Changing a nanobody against a multidrug resistance outer membrane protein

The target is a multidrug resistance outer membrane protein from Enterobacteriaceae, possibly one domain of it: MNANLEGTRAASNMMIERYNQSVLNAVRDVAVNGTRLQTLNDEREMQAERVEATRFTQRAAEAAYQRGLTSRLQATEARLPVLAEEMSLLMLDSRRVLQSIQLMKSLGGGYQASPVVEKK

The starting nanobody, numbered sequentially along its chain, is: EVQLLESGGGLVQPGGSLRLSCAASGRTSRIGSMGWFRQAPGKGREFVATISRLGSYTYYGDSVKGRFTISRDNSKNTAYLQMNSLRAEDTAVYYCAATAVYKLGAVEPDEYDYWGQGTQVTVSS

Predicted structure:
């Protein structure tokens, strides 16, 4: 008889603790995903500046070659940084899209899906 | 939606200085790079300068390099063109231009999505 009351109280305390954990996990998921998206947005803005800078550098190198001031090799080599920076920007845009989907998922109900069913 | 308004044009003597302002209004979060073009009578639009969205990179046309300085104040949504050592050939209508936020600055006018009405700069004795 006393063991049944103690078992009932322990189960109730566990359910309260699980509820509190699920709320904390949901809040953490939103905060983590939001922070990751902010970081990617900041990185994208800096990368766009780098792409712009390399495009103008390549333009200057082409102009110098056309005026006979530099070699064809120097003009050709200036194209490589443009390509590399443009690829990096594309990859950042892809990562931003994926992270925005993760944030939307965490806002749409992540705390109901997370803590109870994932334990094995 | 996005509107650009130039100011600061006028008459100045050769060797003088002038500072142009371009105030953006409306949906300014849609603005990327900002730049200046100029058009003398009977000529096409000439690239003058551009500044990246964050202001970390600037680029100048050969004819103004070393004499003009572009800057921007994003808290005021305003770009500036400081023009020093002005010459008679700098006489033109100066246009402010801006790209959409996902575009990058360029020397080609057709890459710019938003344009001001222009301000006259005249360099004469």
């Amino acid at each position: 008889m006393n063991a049944n009351l103690e078992g009932t109280r322990a189960a109730s305390n566990m359910m309260i603790e699980r509820y509190n954990q699920s709320v904390l996990n949901a809040v953490r998921d939103v905060a983590v995903n939001g922070t990751r998206l902010q970081t990617l947005n900041d990185e994208r803005e800096m990368q766009a500046e780098r792409v712009e800078a390399t495009r103008f550098t390549q333009r200057a190198a082409e102009a110098a070659y056309q005026r006979g001031l530099t070699s064809r090799l120097q003009a050709t080599e200036a194209r490589l940084p443009v390509l590399a920076e443009e690829m990096s920007l594309l990859m950042l845009d892809s990562r931003r899209v994926l992270q925005s989907i993760q944030l939307m998922k965490s806002l749409g109900g992540g705390y109901q899906a997370s803590p109870v069913v994932e334990k094995k | 939606e996005v509107q650009l308004l130039e100011s600061g044009g006028g008459l100045v003597q050769p060797g003088g200085s002038l500072r142009l302002s371009c105030a953006a209004s409306g949906r300014t979060s849609r603005i990327g790079s900002m730049g200046w073009f100029r058009q003398a009578p009977g000529k096409g639009r000439e690239f003058v300068a551009t500044i990246s969205r964050l202001g970390s990179y600037t680029y100048y046309g050969d004819s103004v390099k070393g004499r003009f300085t572009i800057s921007r104040d994003n808290s005021k949504n305003t770009a500036y063109l400081q023009m020093n050592s002005l010459r008679a050939e700098d006489t033109a209508v100066y246009y402010c231009a801006a790209t959409a936020v996902y575009k990058l600055g360029a020397v080609e006018p057709d890459e710019y999505d938003y344009w001001g009405q222009g301000t006259q700069v005249t360099v004469s004795s």

All structures here are modelled, so read every effect on binding as a prediction rather than a measurement.

1. The binder's Thr58, in CDR2, has no steady target contact. Does Thr58 to Leu make predicted binding better or worse? Far worse. The mutant finds no reliable pose, which the contacts do not explain, and the parent sequence stays.

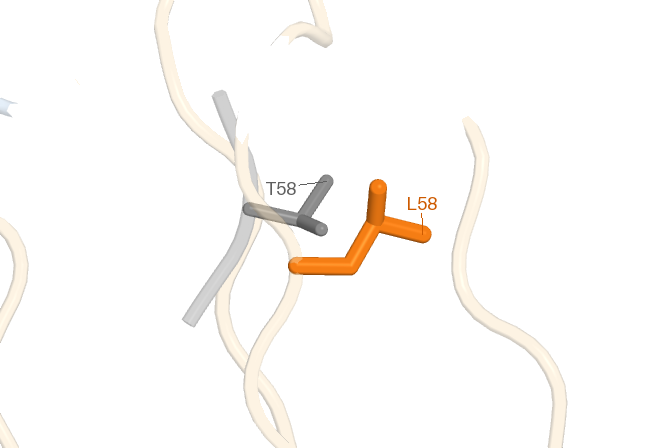
Thr58 to Leu, with the old side chain gray and the new orange; target residues, blue elsewhere, are too distant to draw. The close-ups each come from a single predicted structure, whose polar contacts are dashed; a bond that most other predictions lack is treated as absent in the text.

2. Combine Thr58 to Leu with Val101 to Pro and Leu104 to Tyr in CDR3. Only Leu104 has steady contacts, with the target's Ala48, Val51, Glu52 and Arg55. Tighter, looser or the same? Looser, by prediction, with an uncertain pose. The loss is smaller than with Leu58 alone, so the CDR3 changes may partly compensate.

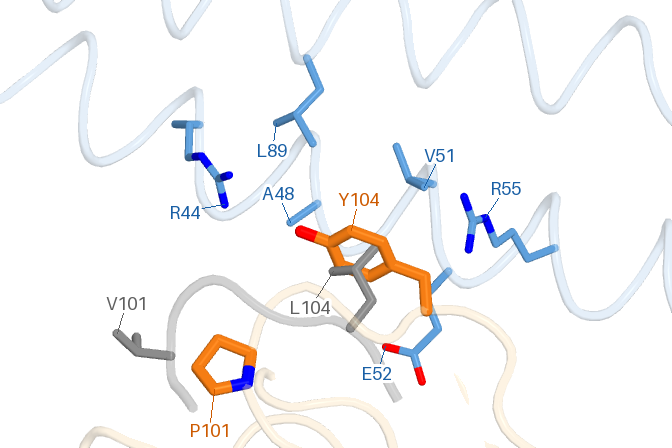
Leu104 to Tyr and Val101 to Pro, with target Arg44, Val51, Glu52 and Arg55.

3. Ser33 in CDR1 hydrogen-bonds to the target's Glu52. Does Ser33 to Arg gain affinity? No, predicted affinity is about unchanged, and serine stays. Arginine forms a salt bridge with Glu52 and lies against target Phe56, while the binder's Tyr57 trades Phe56 for Glu49. Gains and losses may cancel.

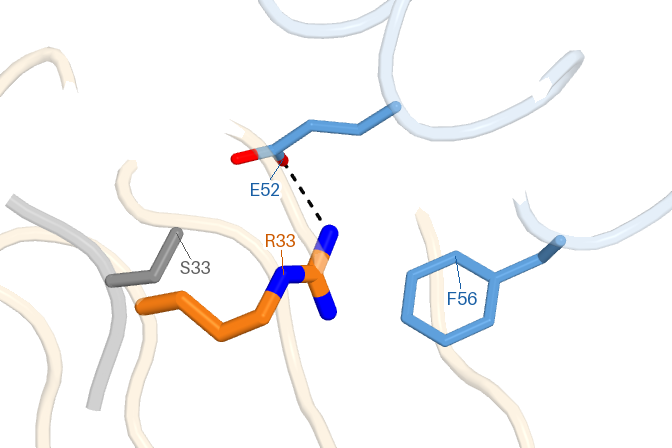
Ser33 to Arg, with target Glu52 and Phe56.

4. Suppose the parent sequence acquires Leu104 to Asp, replacing the side chain resting on target Ala48, Val51, Glu52 and Arg55. Which way would modelled binding move? Sharply downward, with no dependable pose. Aspartate probably gives up nonpolar packing while bringing a negative charge near Glu52.

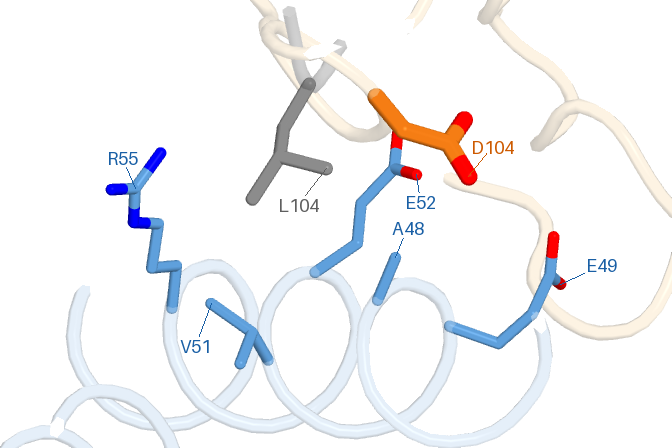
Leu104 to Asp on the parent's pose, with target Ala48, Val51, Glu52 and Arg55.

5. Take Arg53 to Lys, Leu54 to Ile and Tyr59 to Asn, all in CDR2. Arg53 pairs with target Glu45, Leu54 leans on Glu45 and Glu49, both backbones hydrogen-bond to Glu49, and Tyr59 covers Phe56 and Arg59. Better or worse? Far worse, the model predicts, and the pose is unresolved. Losing the aromatic ring could matter, but no change is isolated.

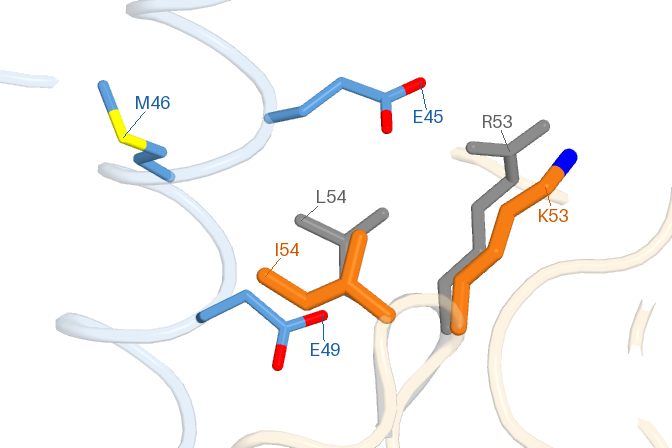
Leu54 to Ile and Arg53 to Lys on the parent's pose, with target Glu45, Met46 and Glu49.

6. What is your verdict on Thr50 to Ile, Leu54 to Val and Val107 to Ile? The old residues touch target Phe56, the Glu45 and Glu49 pair, and Arg59, respectively. Predicted binding is looser, without a trustworthy pose. Even modest changes in shape may spoil the fit, though we cannot say which does.

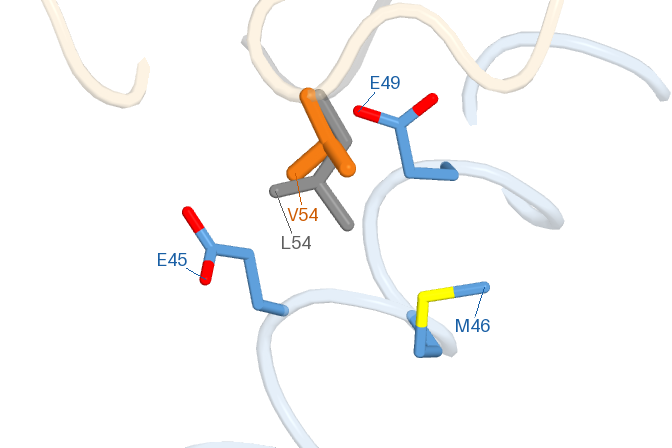
Leu54 to Val, with target Glu45, Met46 and Glu49.

7. Ser33 and Ser52 hydrogen-bond to target Glu52 and Glu49, respectively, and Tyr57 rests on Ala53 and Phe56. Do Ser33 to Gly, Ser52 to Met and Tyr57 to Asp raise affinity? No, predicted affinity falls steeply and no clear pose emerges. Removing two serine hydroxyls and adding an acid plausibly suits this glutamate-rich surface poorly.

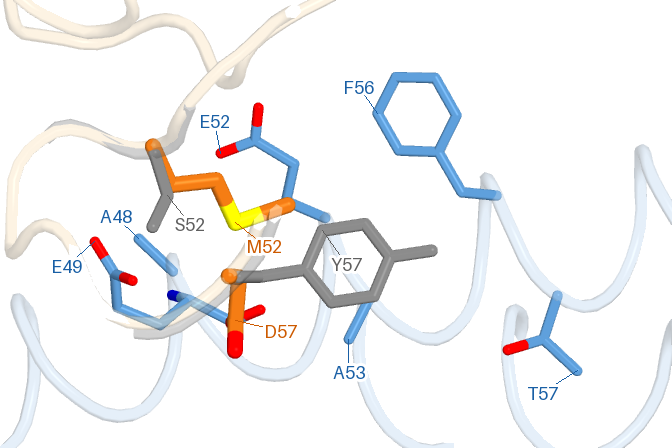
Tyr57 to Asp and Ser52 to Met on the parent's pose, with target Glu49, Glu52, Ala53 and Phe56.

8. Imagine Leu104 to Tyr alone, where leucine meets target Ala48, Val51, Glu52 and Arg55. Where would predicted binding go? Upward, and this becomes the parent sequence. Tyrosine still packs against the first three, reaches Leu89, and hydrogen-bonds to Arg44, with a backbone bond to Arg55. A longer, polar-tipped ring probably serves both the nonpolar patch and its charged rim. The gain comes although the binder's Glu108 loses its salt bridge to target Arg59.

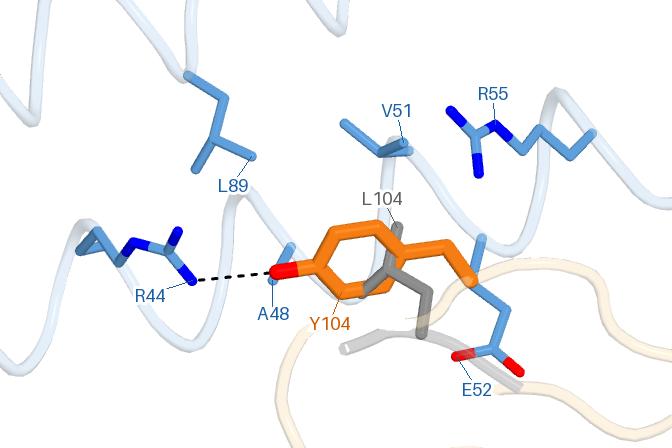
Leu104 to Tyr, with target Arg44, Ala48, Val51, Glu52, Arg55 and Leu89.

9. Here the binder's Arg53 holds target Glu49 through a backbone hydrogen bond. Does Arg53 to Trp leave binding better or worse? Far worse in the prediction, with no settled pose. Tryptophan could offer the same backbone bond, so its bulk, or the loss of positive charge near target Glu45, may be responsible.

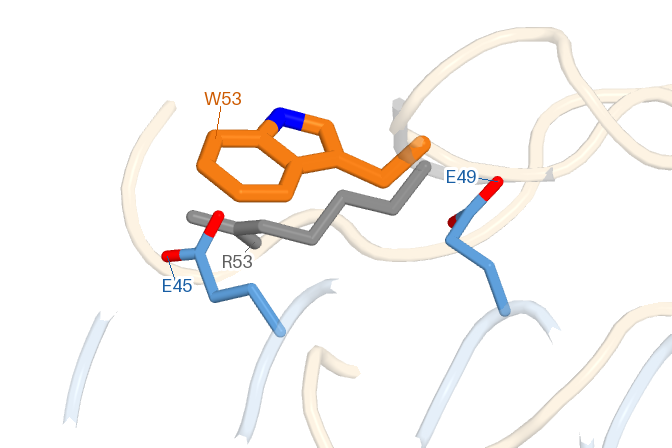
Arg53 to Trp on the parent's pose, with target Glu45 and Glu49.

10. Consider Ser52 to Ile, Tyr57 to Phe and Tyr104 to Asn. Ser52 bonds to target Glu49 and touches Glu52, Tyr57 lies on Glu49 and Ala53, and Tyr104 spans the patch from Arg44 to Leu89. Tighter, looser or the same? Much looser, as computed, and the placement is uncertain. Losing the serine hydroxyl or the ring at 104 could each contribute.

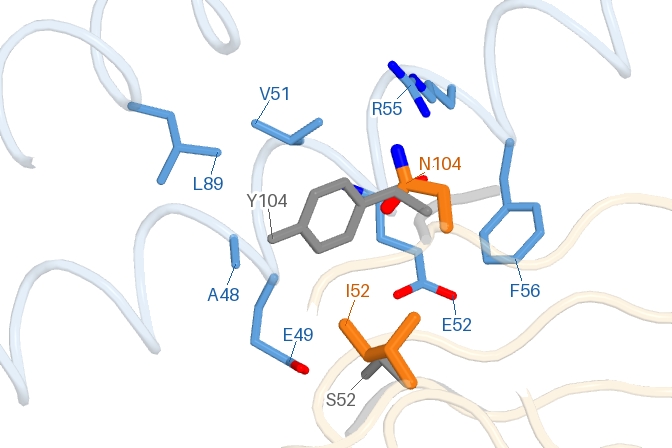
Tyr104 to Asn and Ser52 to Ile on the parent's pose, with target Glu49, Val51, Glu52 and Leu89.

11. Ser52 and Ser56 both hydrogen-bond to target Glu49, while Tyr104 bonds to Arg44. Is affinity gained by Ser52 to Asp, Ser56 to Lys and Tyr104 to Ala? No, it is predicted to drop heavily, leaving no reliable pose. Aspartate may repel Glu49, and alanine probably leaves the tyrosine's patch uncovered.

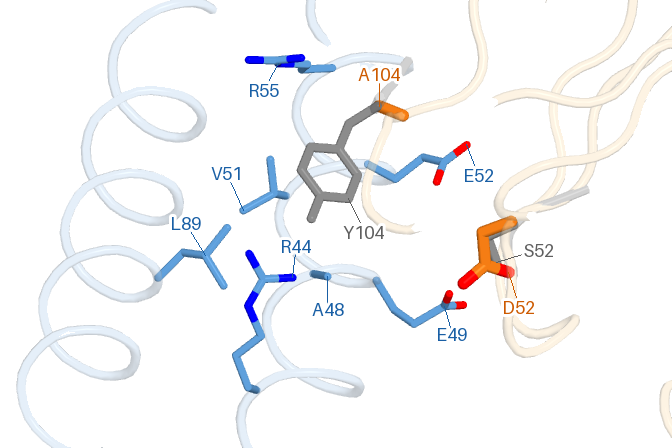
Tyr104 to Ala and Ser52 to Asp on the parent's pose, with target Arg44, Glu49, Glu52 and Leu89.

12. Suppose we make Tyr57 to Thr, Tyr102 to Phe and Tyr104 to Ala. Tyr57 touches target Glu49 and Ala53, Tyr102 grazes Arg44, and Tyr104 fills its patch. Which way does modelled binding move? Far downward, with the pose in doubt. Ala104 is again a suspect, but it is never tested alone.

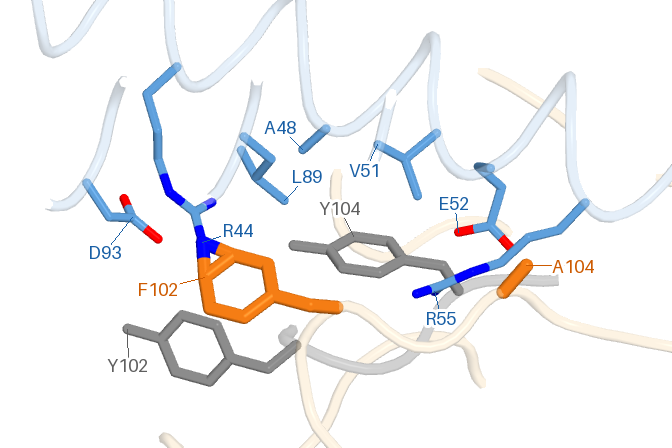
Tyr104 to Ala and Tyr102 to Phe, with target Arg44, Val51, Arg55 and Leu89.

13. Now take Tyr57 to Ala, Thr58 to Leu and Ala100 to Gly. Tyr57 rests on target Glu49 and Ala53, while the other two have no steady contact. Better or worse? Better, by prediction, and all three enter the parent sequence. Ala57 sits against target Glu52, Ala53 and Phe56, Leu58 brushes Phe56, and Gly100 makes no lasting contact. The binder's Tyr59 also reaches target Ala60. A smaller residue at 57 may let CDR2 settle against the helix, but the credit belongs to the group. Leu58, costly alone in the starting design, evidently depends on its context.

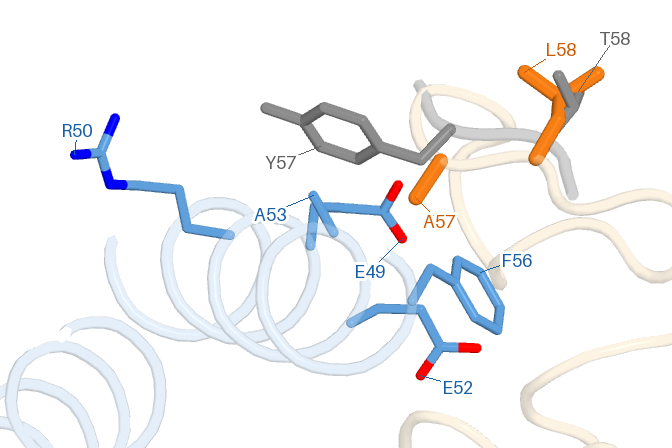
Tyr57 to Ala and Thr58 to Leu, with target Glu49, Glu52, Ala53 and Phe56.

14. Ala106 in CDR3 only skims target Phe56 and Arg59. What is the verdict on Ala106 to Pro? Much looser predicted binding, with no convincing pose. Proline restricts the backbone and may distort the loop that positions the binder's Tyr104 and Gly105.

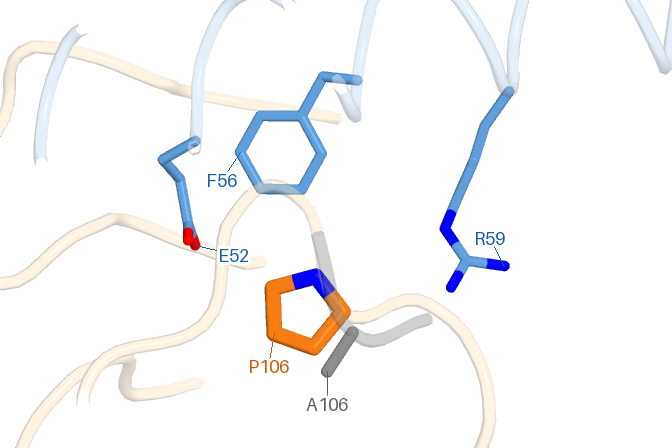
Ala106 to Pro on the parent's pose, with target Glu52, Phe56 and Arg59.

15. The binder's Ser52 hydrogen-bonds to target Glu49 and nestles against Glu52. Does Ser52 to Asn improve affinity? No, computed affinity falls sharply and the pose is unresolved. Asparagine can also donate hydrogen bonds, so size and geometry probably matter here, consistent with the losses in mutants carrying Met, Ile or Asp.

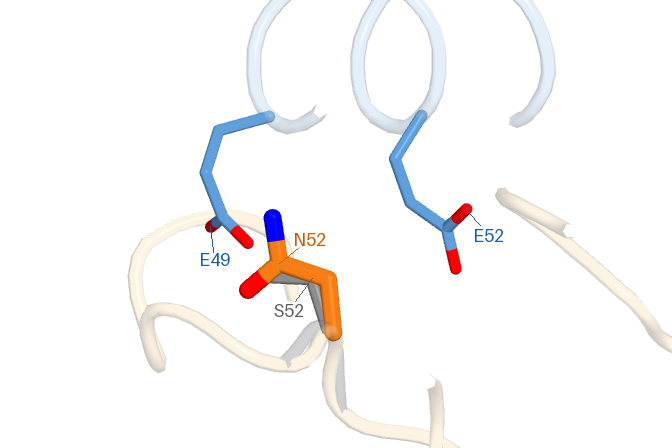
Ser52 to Asn on the parent's pose, with target Glu49 and Glu52.

16. Picture Leu54 to Tyr, Ala57 to Ile and Tyr104 to Leu. Leu54 touches target Glu45 and Glu49, Ala57 meets Glu52, Ala53 and Phe56, and Tyr104 reaches Arg44 and Leu89. Where would predicted binding head? Steeply downward, without a dependable pose. Leucine at 104 undoes an earlier gain, and the larger CDR2 residues may crowd the helix.

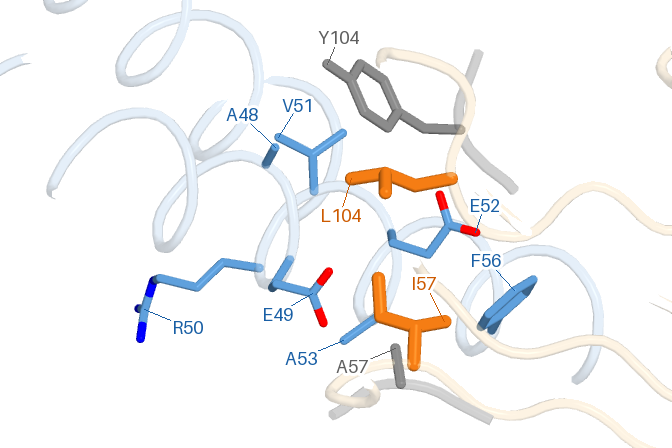
Tyr104 to Leu and Ala57 to Ile on the parent's pose, with target Val51, Glu52, Ala53 and Phe56.

17. Tyr104 covers its patch, Gly105 makes backbone hydrogen bonds to target Glu52 and Arg59, and Val107 leans on Arg59. Do Tyr104 to Leu, Gly105 to Leu and Val107 to Thr leave binding better or worse? Far worse, as modelled, with no clear pose. Besides the loss of tyrosine, a side chain at 105 may keep the backbone from approaching closely.

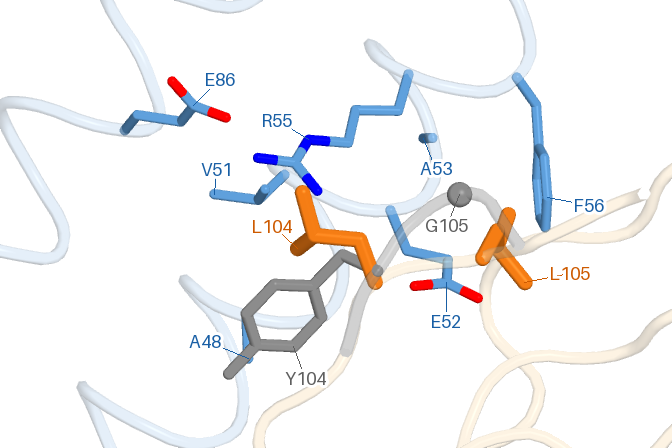
Tyr104 to Leu and Gly105 to Leu on the parent's pose, with target Val51, Glu52, Arg55 and Phe56.

The best design carries Tyr57 to Ala, Thr58 to Leu, Ala100 to Gly and Leu104 to Tyr. It is predicted to bind far better than the start, with moderate confidence in its interface: EVQLLESGGGLVQPGGSLRLSCAASGRTSRIGSMGWFRQAPGKGREFVATISRLGSALYYGDSVKGRFTISRDNSKNTAYLQMNSLRAEDTAVYYCAATGVYKYGAVEPDEYDYWGQGTQVTVSS

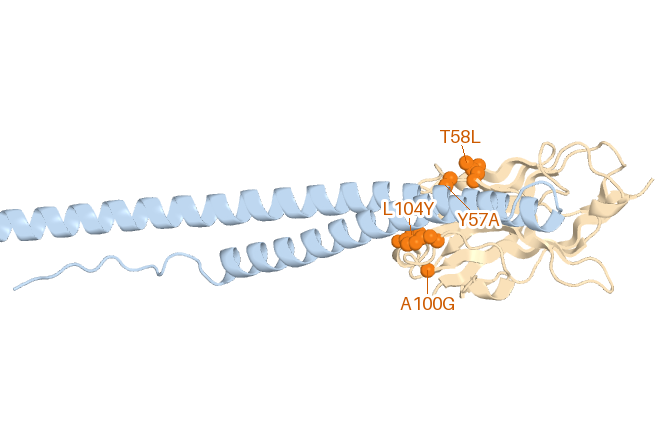
The final complex, with the target pale blue, the binder pale orange and the changed side chains as orange spheres.

So what does this helical target want? The predictions favor tyrosine at binder position 104, covering target Ala48, Val51 and Leu89 and bonding to Arg44. They favor small hydrogen-bond donors facing the glutamates: binder Ser52 and Ser56 at Glu49, and Ser33 at Glu52, where arginine adds no clear benefit. In the final model, the binder's Arg53 and Leu54 hold target Glu45 and Glu49. Its Thr50, Ala57 and Tyr59 surround target Phe56, while its Gly105, Val107 and Glu111 engage target Arg59.

The predictions argue against aspartate at binder position 104, anything larger than serine at 52, tryptophan at 53 and proline at 106. They support Leu58 only in company with Ala57 and Gly100, on the Tyr104 background.